Scientist: The target is a glutaredoxin, with this sequence: MTHPTHPTKPTQPTQPTQPERVTLYSKPGCHLCDDARAVVASVCADLDVGWSEVDIQGDEALYPRFWEQIPVTFVDGRQHDFWRVDADRLRAALTAG

The starting design is a 90-residue minibinder: GPKAKVIAIADLFLKKAKTLLKQYPENIHDAREALLERREFIVHDKLAEVGVPKKEAEEIVEEHKEKAEEVVEEAKAEAVASGAPPKPGG

A model of the two together, with the target as the first chain:
């Protein structure tokens, strides 16, 4: 399997034709969000699963909903983890039978 | 005052954190450290917005630590009552 040599974040991360299985809600300046991003990126790369990140800062709907919970990880449209993400739990959720 | 606002925010965070831990019982076993870290971040972030010194922020965080640990213990007790498996390590 060949991978792109320049992983570029799309301007519209939720492209209408390809919903990502994993979404990470975060904000700038959040060190817990940086830690979670590293785990999500690593697990998703291992499993060849698409993921995207959504910045909640300045969003009238997302910020009041998630400010105390970020980083929040969604898997297949369901809230999976908050504050931290465990690589084994995320891997299990993405490979669940 | 700004200190009172931060105390209210820390209390609000603990109330919401308890609800979150009930919704996601599989997260409870690592929750103590994560809750304490998130609480510290929120307090410091809000205090920076209103110009309260870091030293006062640390005092508020320390004063609310026992409350945070009680939230974790209450959530653990509720998860056991609901049949969620406990995970040692925290």
């Amino acid at each position: 399997m060949t991978h792109p040599t320049h992983p570029t974040k799309p301007t519209q991360p939720t492209q209408p034709t390809q919903p990502e299985r994993v979404t990470l809600y975060s904000k700038p300046g959040c060190h817990l969000c940086d830690d979670a991003r590293a785990v999500v990126a690593s697990v998703c790369a291992d499993l060849d699963v698409g993921w995207s990140e959504v910045d909640i800062q300045g969003d009238e709907a997302l910020y009041p909903r998630f400010w105390e919970q970020i980083p929040v990880t969604f898997v297949d449209g369901r809230q999976h983890d908050f504050w931290r993400v465990d690589a084994d739990r995320l891997r299990a959720a993405l490979t669940a039978g | 005052g700004p200190k009172a606002k931060v105390i209210a925010i820390a209390d609000l965070f603990l109330k919401k954190a308890k609800t979150l831990l009930k919704q996601y019982p599989e997260n409870i076993h690592d929750a103590r450290e994560a809750l304490l870290e998130r609480r510290e971040f929120i307090v410091h972030d809000k205090l920076a917005e209103v110009g309260v010194p870091k030293k006062e922020a640390e005092e508020i965080v320390e004063e609310h630590k026992e409350k945070a640990e009680e939230v974790v213990e209450e959530a653990k007790a509720e998860a056991v009552a609901s049949g969620a498996p406990p995970k040692p390590g925290g």

How does it sit on the target?

Colleague: Mainly through its first two helices. Helix 1 lies against target W67, E68, F82 and W83. Helix 2 shares that patch and extends to target R84, L32 and the loop around C30. The structures and all changes in binding are computed, not measured.

Scientist: The first trial is K16G/D30N/R38L. Binder K16 rests on target E68, and D30 is near the like-charged target D86. R38 touches target L32, I70 and W83 and hydrogen-bonds to the W67 and I70 backbone. Explain what these edits do to binding.

Colleague: They are predicted to impair it, so the start remains the incumbent, our best so far. No reliable pose emerges. Glycine may loosen helix 1, and leucine cannot make arginine's hydrogen bonds, but the effects cannot be separated.

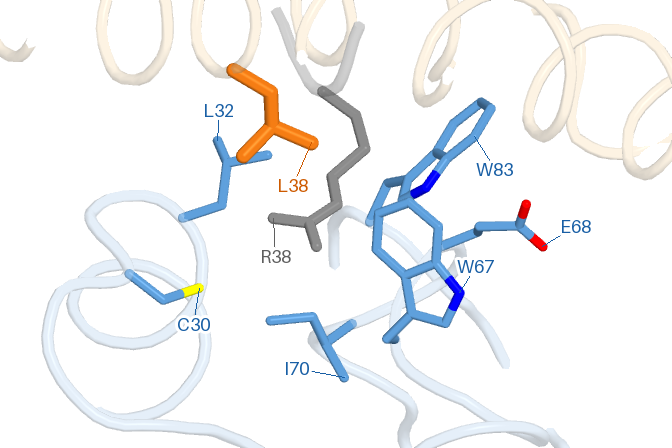
R38L is shown among target L32, W67, I70 and W83, with the old side chain gray, the new one orange and target residues blue. Dashes in these pictures mark polar contacts in a single prediction; a bond that most other predictions lack is treated as absent in the text.

Scientist: Next is Y24A/N27R/A31L. Binder Y24, in a loop, touches target Q79 and F82. On helix 2, N27 contacts target D81 and F82, and A31 grazes target W83. Does this improve binding?

Colleague: Yes, by a large predicted margin, and it becomes the incumbent. L31 nestles against target F82, W83 and R84, and A24 still touches F82. R27 forms a salt bridge with target D81, despite the nearby positive R89. Fuller hydrophobic packing and the new charge pair plausibly outweigh losses such as binder E37's bridge to target R84, though no single edit can take the credit.

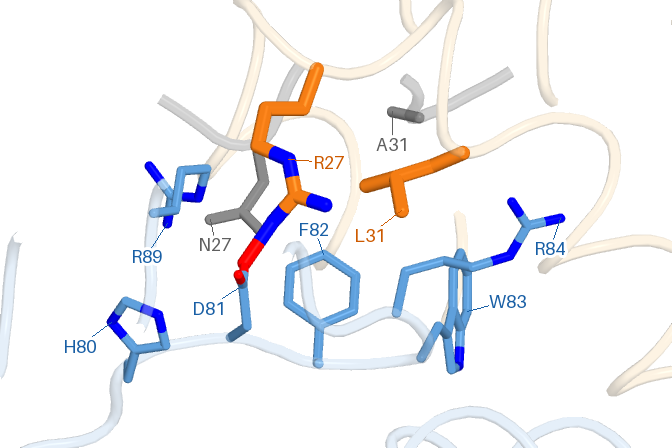
N27R and A31L are shown beside target D81, F82, W83, R84 and R89.

Scientist: On helix 2, I42 touches target W67 and D45 pairs with target K27. What happens when the binder carries I42L/D45R?

Colleague: Predicted binding deteriorates sharply. L42 still meets W67, but R45 puts a positive charge beside the target lysine. Turning attraction into repulsion is the likelier cause.

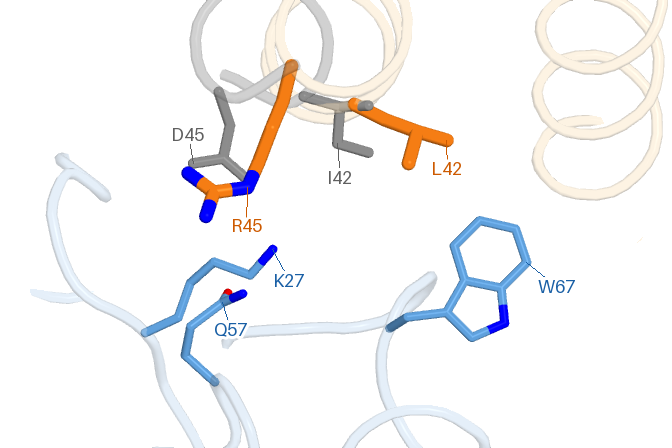
D45R and I42L are shown with target K27, Q57 and W67.

Scientist: Binder R27 pairs with target D81, and F41 lies on target K27 and C30. Compared with the incumbent, does R27K/F41Y bind better?

Colleague: No, modelled binding declines steeply. The binder's new lysine keeps the D81 bridge. Y41 trades its packing for a hydrogen bond to target K27, which loses its bridge to binder D45. That may be a poor exchange, though the lysine could also contribute.

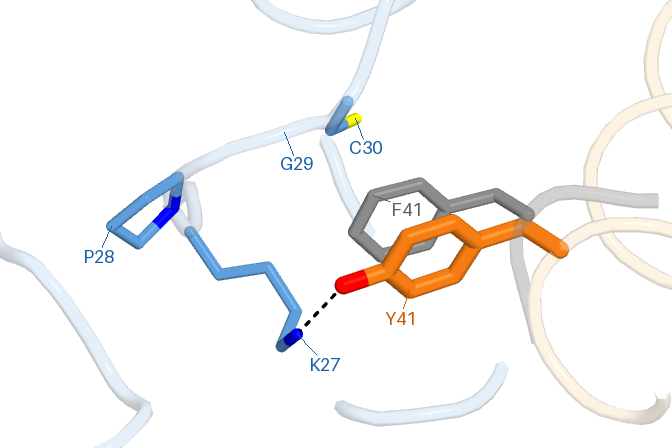
F41Y is shown against target K27, P28, G29 and C30.

Scientist: On helix 2, D30 now only brushes target R84, and R39 has no lasting target contact. Does D30E/R39V strengthen or weaken the complex?

Colleague: It strengthens it in the prediction, and both edits carry forward. Neither new residue holds onto the target, but binder R27 and R38 gain hydrogen bonds to the backbone of target R84 and I70, respectively. The benefit appears indirect.

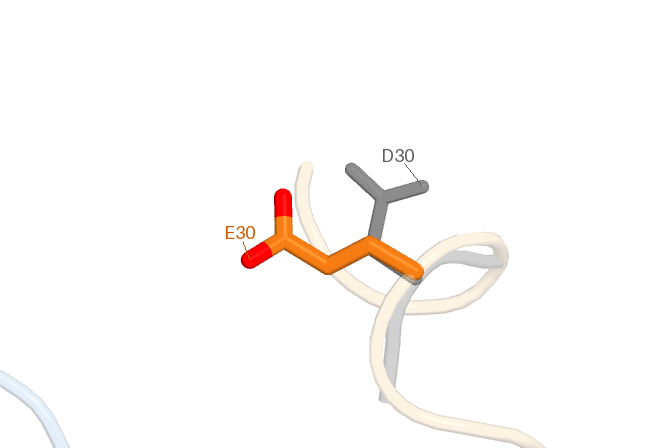
D30E is shown with no target residue near enough to draw.

Scientist: Binder R27 and R38 now both grip the target backbone, and E37 leans on target L32. Does R27E/E37D/R38H damage the interface?

Colleague: Yes, binding is expected to suffer badly, and there is no dependable pose. Glutamate at 27 would probably repel target D81, while the shorter residues at 37 and 38 may not reach their partners.

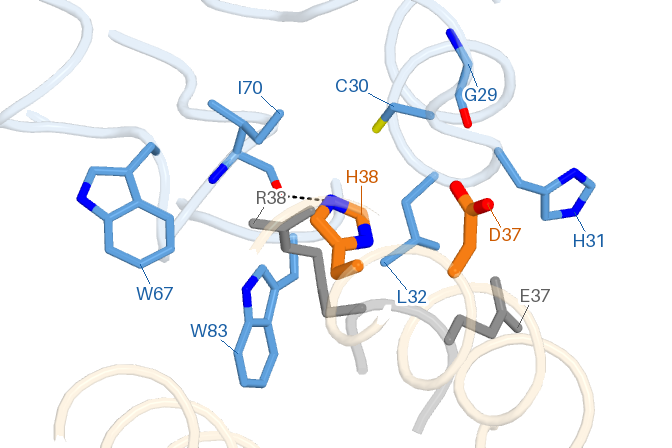
R38H and E37D are shown near target H31, L32, W67, I70 and W83.

Scientist: Explain what R38F does alone. That arginine lies against target L32, I70 and W83, besides bonding to the backbone.

Colleague: It greatly impairs predicted binding. F38 touches target L32, E68 and I70 but loses W83 and the hydrogen bonds, and binder L12, L20 and A24 lose contacts too. A rigid ring may fit poorly enough here to shift the binder.

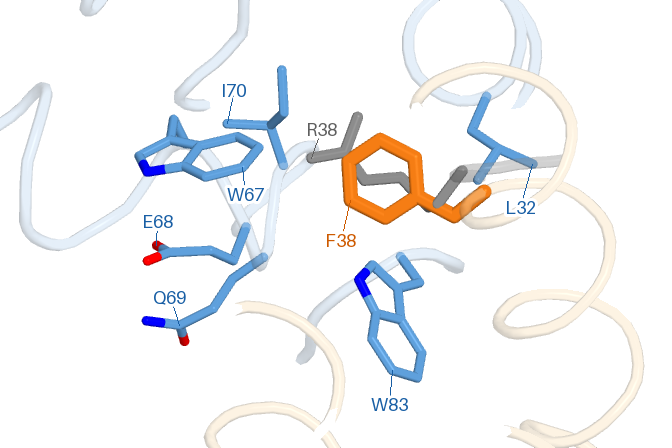
R38F is shown among target L32, E68, I70 and W83.

Scientist: On helix 1, L12 touches target W67 and L21 touches target W83, while K46 on helix 2 skims target Y63. Does L12I/L21D/K46L improve binding?

Colleague: No, computed binding is much worse, with no trustworthy placement of the binder. Putting a charged aspartate against tryptophan is a reasonable suspect, but it is not tested alone.

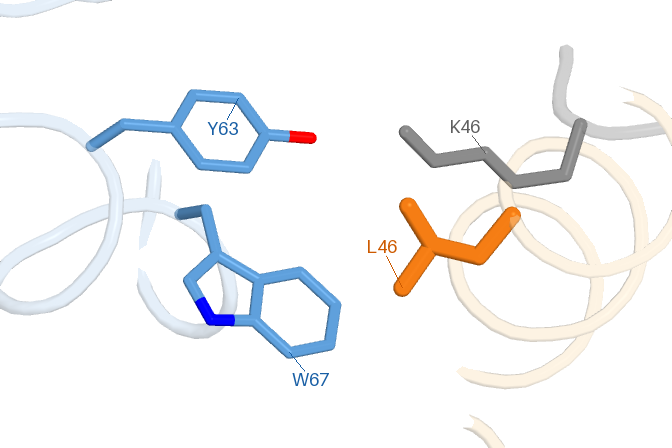
K46L is shown with target Y63 and W67.

Scientist: What happens with E37D/R38I? Both binder residues contact target L32, and R38 also reaches target W67, I70 and W83.

Colleague: Binding is predicted to deteriorate severely. D37 hardly reaches the target, and I38 keeps L32 and W83 but makes no backbone bonds. Binder R27, F41 and D45 also lose contacts. Short, branched side chains may seat helix 2 less well.

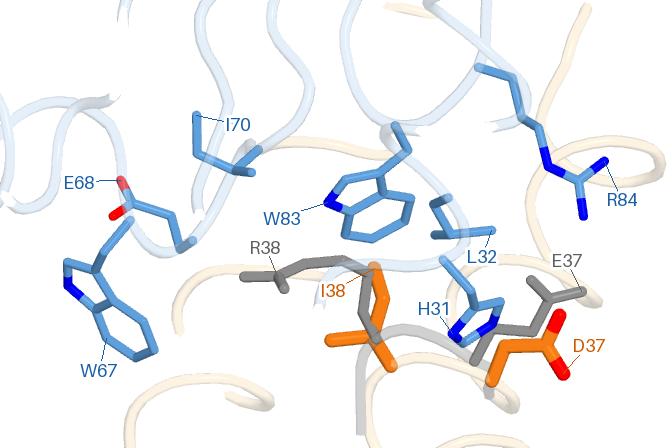
R38I and E37D are shown beside target H31, L32, I70 and W83.

Scientist: L47, on helix 2, makes no persistent contact with the target. Does the L47A version bind better than the incumbent?

Colleague: Yes, predicted binding improves, and this becomes the incumbent. A47 also stays clear of the target, and binder R38 stops packing against target I70. The contacts do not explain the gain.

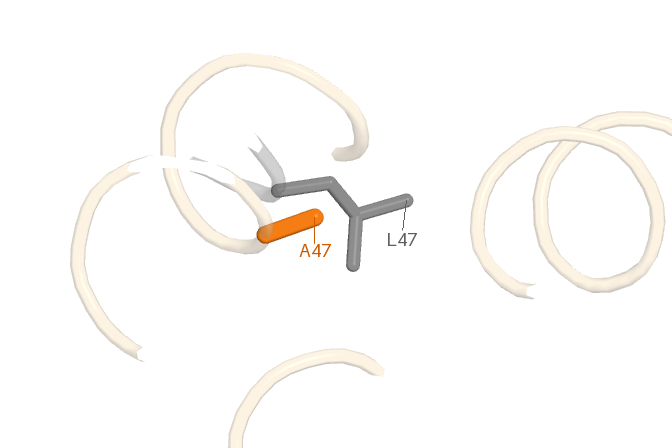
L47A is shown with no target residue within drawing distance.

Scientist: Binder L12 rests on target W67. Does L12F strengthen or weaken the complex?

Colleague: It weakens the modelled complex. F12 still meets W67, while binder K16 loses its contact with that tryptophan. The larger ring may be awkward to accommodate.

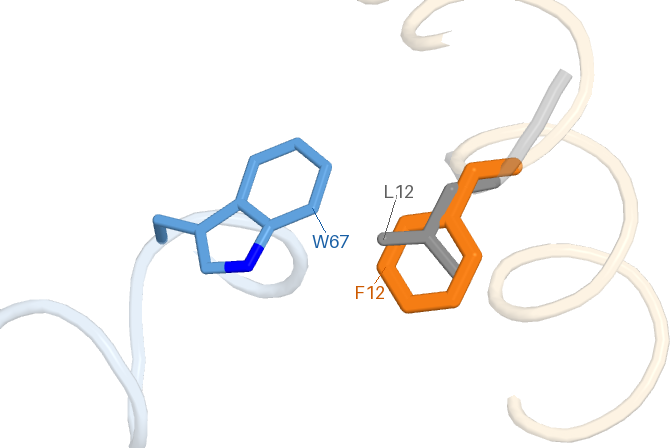
L12F is shown next to target W67.

Scientist: F13, on helix 1, spans target W67, E68 and W83. Does F13I damage the interface?

Colleague: Yes, predicted binding suffers heavily. I13 keeps W67 and E68 but misses W83, and binder K16 comes off W67. Phenylalanine's long, flat side chain seems necessary to reach both tryptophans.

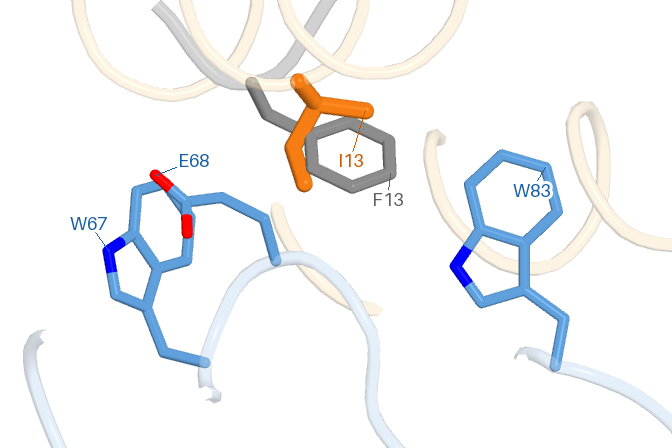
F13I is shown with target W67, E68 and W83.

Scientist: A34, on helix 2, sits against target L32, W83 and R84. Explain what A34E does.

Colleague: It is predicted to impair binding greatly, even though E34 keeps those contacts and adds a salt bridge to R84. Squeezing a larger, charged group into a mostly hydrophobic spot probably costs more than the bridge returns.

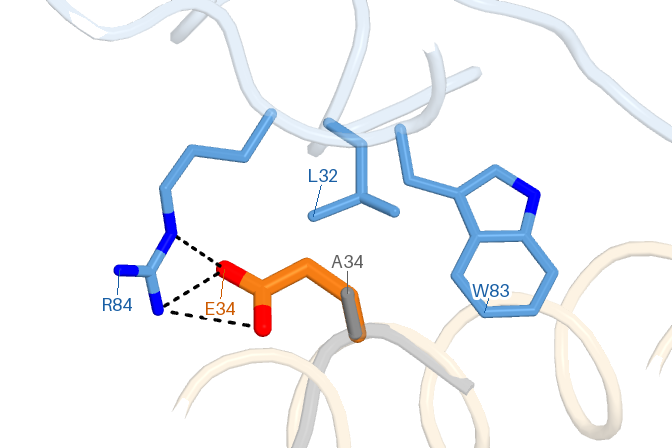
A34E is shown among target L32, W83 and R84.

Scientist: I9, on helix 1, touches target W67. Binder R27 pairs with target D81 and bonds to the F82 and R84 backbone. Does I9A/R27Q improve binding?

Colleague: No, it makes computed binding worse. A9 falls short of the target, and Q27 offers only a hydrogen bond to D81. The lost packing, the lost arginine network or both could be responsible.

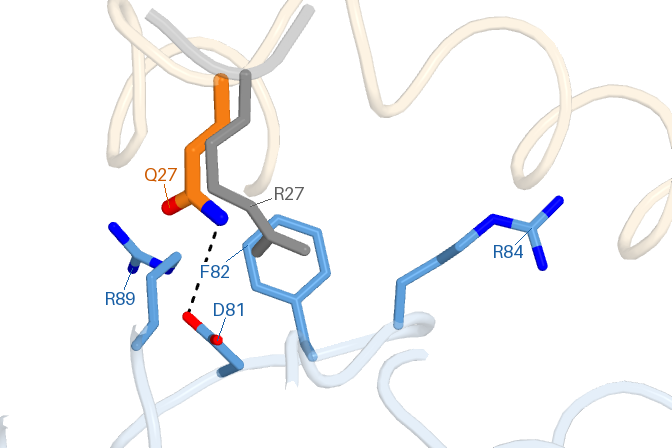
R27Q is shown beside target D81, F82, R84 and R89.

Scientist: Binder R38 now touches target L32 and W83 and bonds to the W67 and I70 backbone. A77 and V80, on helix 3, have no regular target partners. What happens with R38Q/A77E/V80A?

Colleague: Predicted binding stays about level, so the incumbent stands. Q38 keeps L32 and the I70 hydrogen bond, and the helix 3 positions remain unengaged. Flexible glutamine may cover enough of arginine's role.

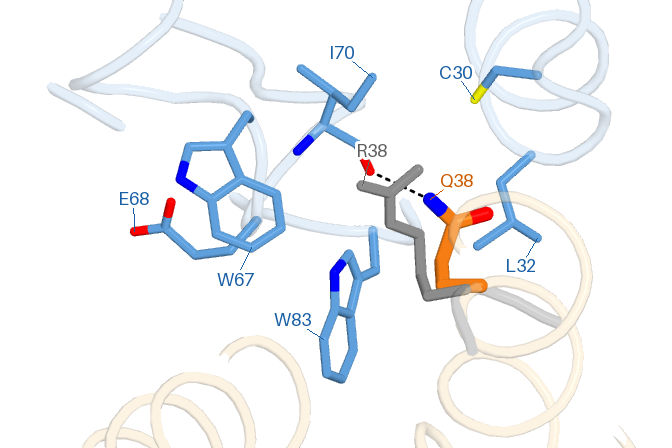
R38Q is shown near target L32, W67, I70 and W83.

Scientist: Binder A24 touches target F82, and L31 covers target F82, W83 and R84. Is A24K/L31Q an improvement on the incumbent?

Colleague: No, modelled binding declines. Both new residues hydrogen-bond to the target backbone, K24 at H80 and Q31 at F82 and R84. However, position 31 no longer packs against F82, and binder L20 and R27 lose contacts. The polar bonds apparently do not repay those losses.

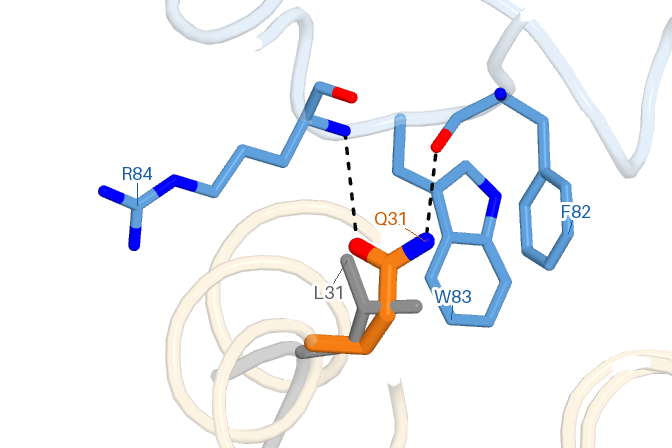
L31Q is shown against target F82, W83 and R84.

Scientist: Back to binder L12, which lies on target W67. Does L12K strengthen or weaken the complex?

Colleague: Neither, by prediction, and it is not kept. K12 still lies on W67, probably using its hydrocarbon stem as leucine would. Binder K16 loses W67 here too, so that loss alone is unlikely to explain the L12F result.

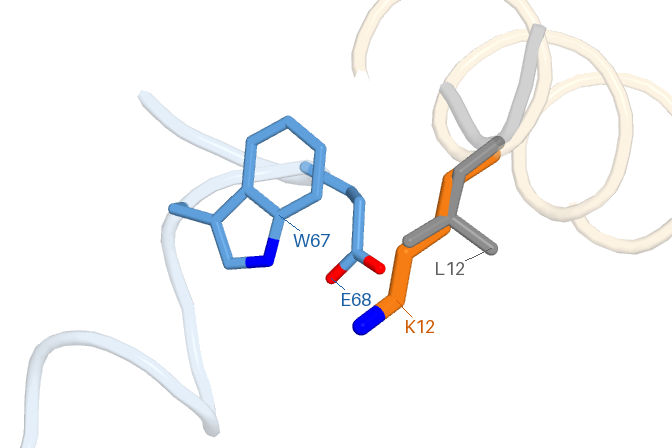
L12K is shown with target W67 and E68.

Scientist: Binder F13 contacts target W67, E68 and W83, and L35 on helix 2 also meets W83. Does F13V/L35P damage the interface?

Colleague: Yes, binding is expected to suffer greatly. V13 reaches only W67, echoing the shortfall of isoleucine. P35 still touches W83, but proline lacks the backbone hydrogen-bond donor a helix relies on and may distort it.

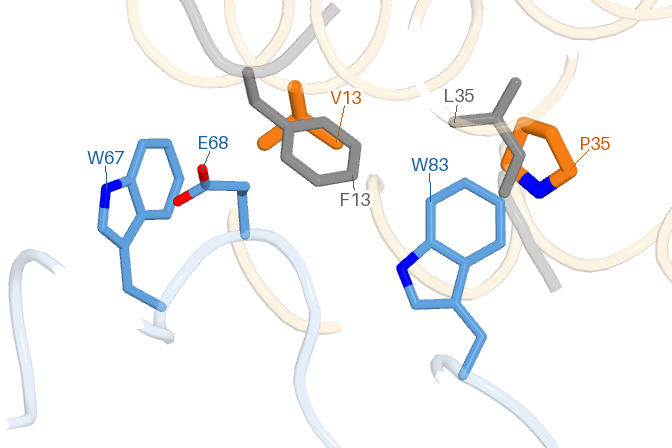
F13V and L35P are shown beside target W67, E68 and W83.

Scientist: Explain what R38M does, given that the arginine contacts target L32 and W83 and bonds to the W67 and I70 backbone.

Colleague: It leaves predicted binding essentially unchanged, and the incumbent stays. M38 keeps the packing without the hydrogen bonds, which suggests those bonds are dispensable in this design. Together with glutamine, it points to a slender, flexible shape mattering more than charge.

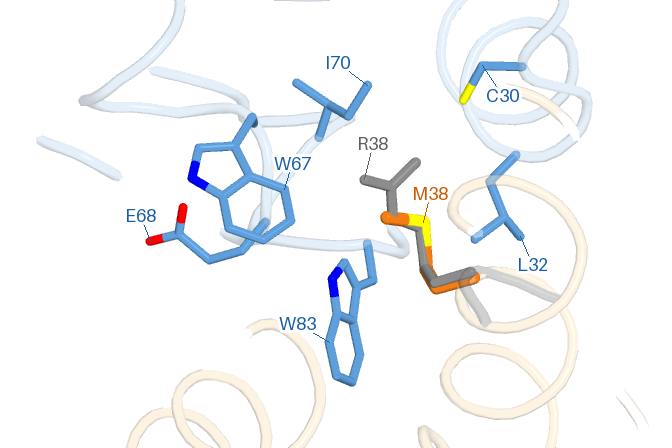
R38M is shown among target L32, W67, I70 and W83.

Scientist: Which design is best overall?

Colleague: The one carrying Y24A/N27R/D30E/A31L/R39V/L47A. It is predicted to bind far better than the start, and its interface is modelled with confidence.

Its sequence is: GPKAKVIAIADLFLKKAKTLLKQAPERIHELREALLERVEFIVHDKAAEVGVPKKEAEEIVEEHKEKAEEVVEEAKAEAVASGAPPKPGG

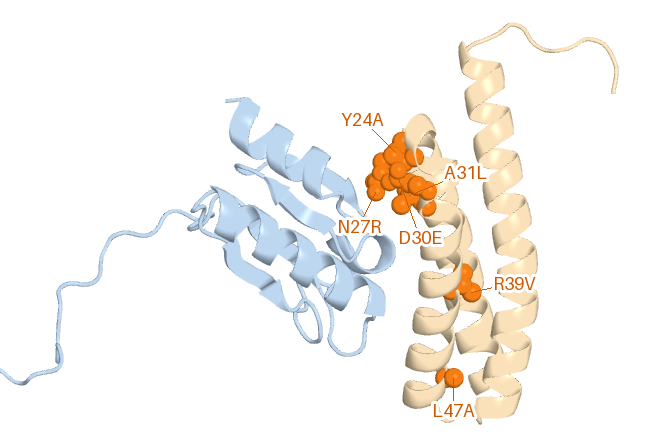
The final complex is shown with the target pale blue, the binder pale orange and side chains that differ from the start as orange spheres.

Scientist: So what does this target want from a binder?

Colleague: The predictions favor close hydrophobic cover of target W67, F82, W83 and L32. On the binder, that means phenylalanine at 13 to span the tryptophans, a small alanine at 34, and nonpolar residues such as I9, L20, L21, L31 and L35 around them. Binder position 38 suits a long, flexible chain, whether arginine, methionine or glutamine, and position 12 accepts leucine or lysine.

At the edges, they favor binder R27 facing target D81, binder D45 facing target K27, and binder F41 against the target's C30 loop. Those preferences, like the one for L31, come from combined edits and are less certain.

They disfavor a ring at binder 12 or 38, a smaller residue at 13 and an acid at 34, and probably also short, branched residues at 38, reversed charges at the salt bridges and proline in helix 2. A new hydrogen bond or salt bridge is not expected to help if it compromises the hydrophobic fit.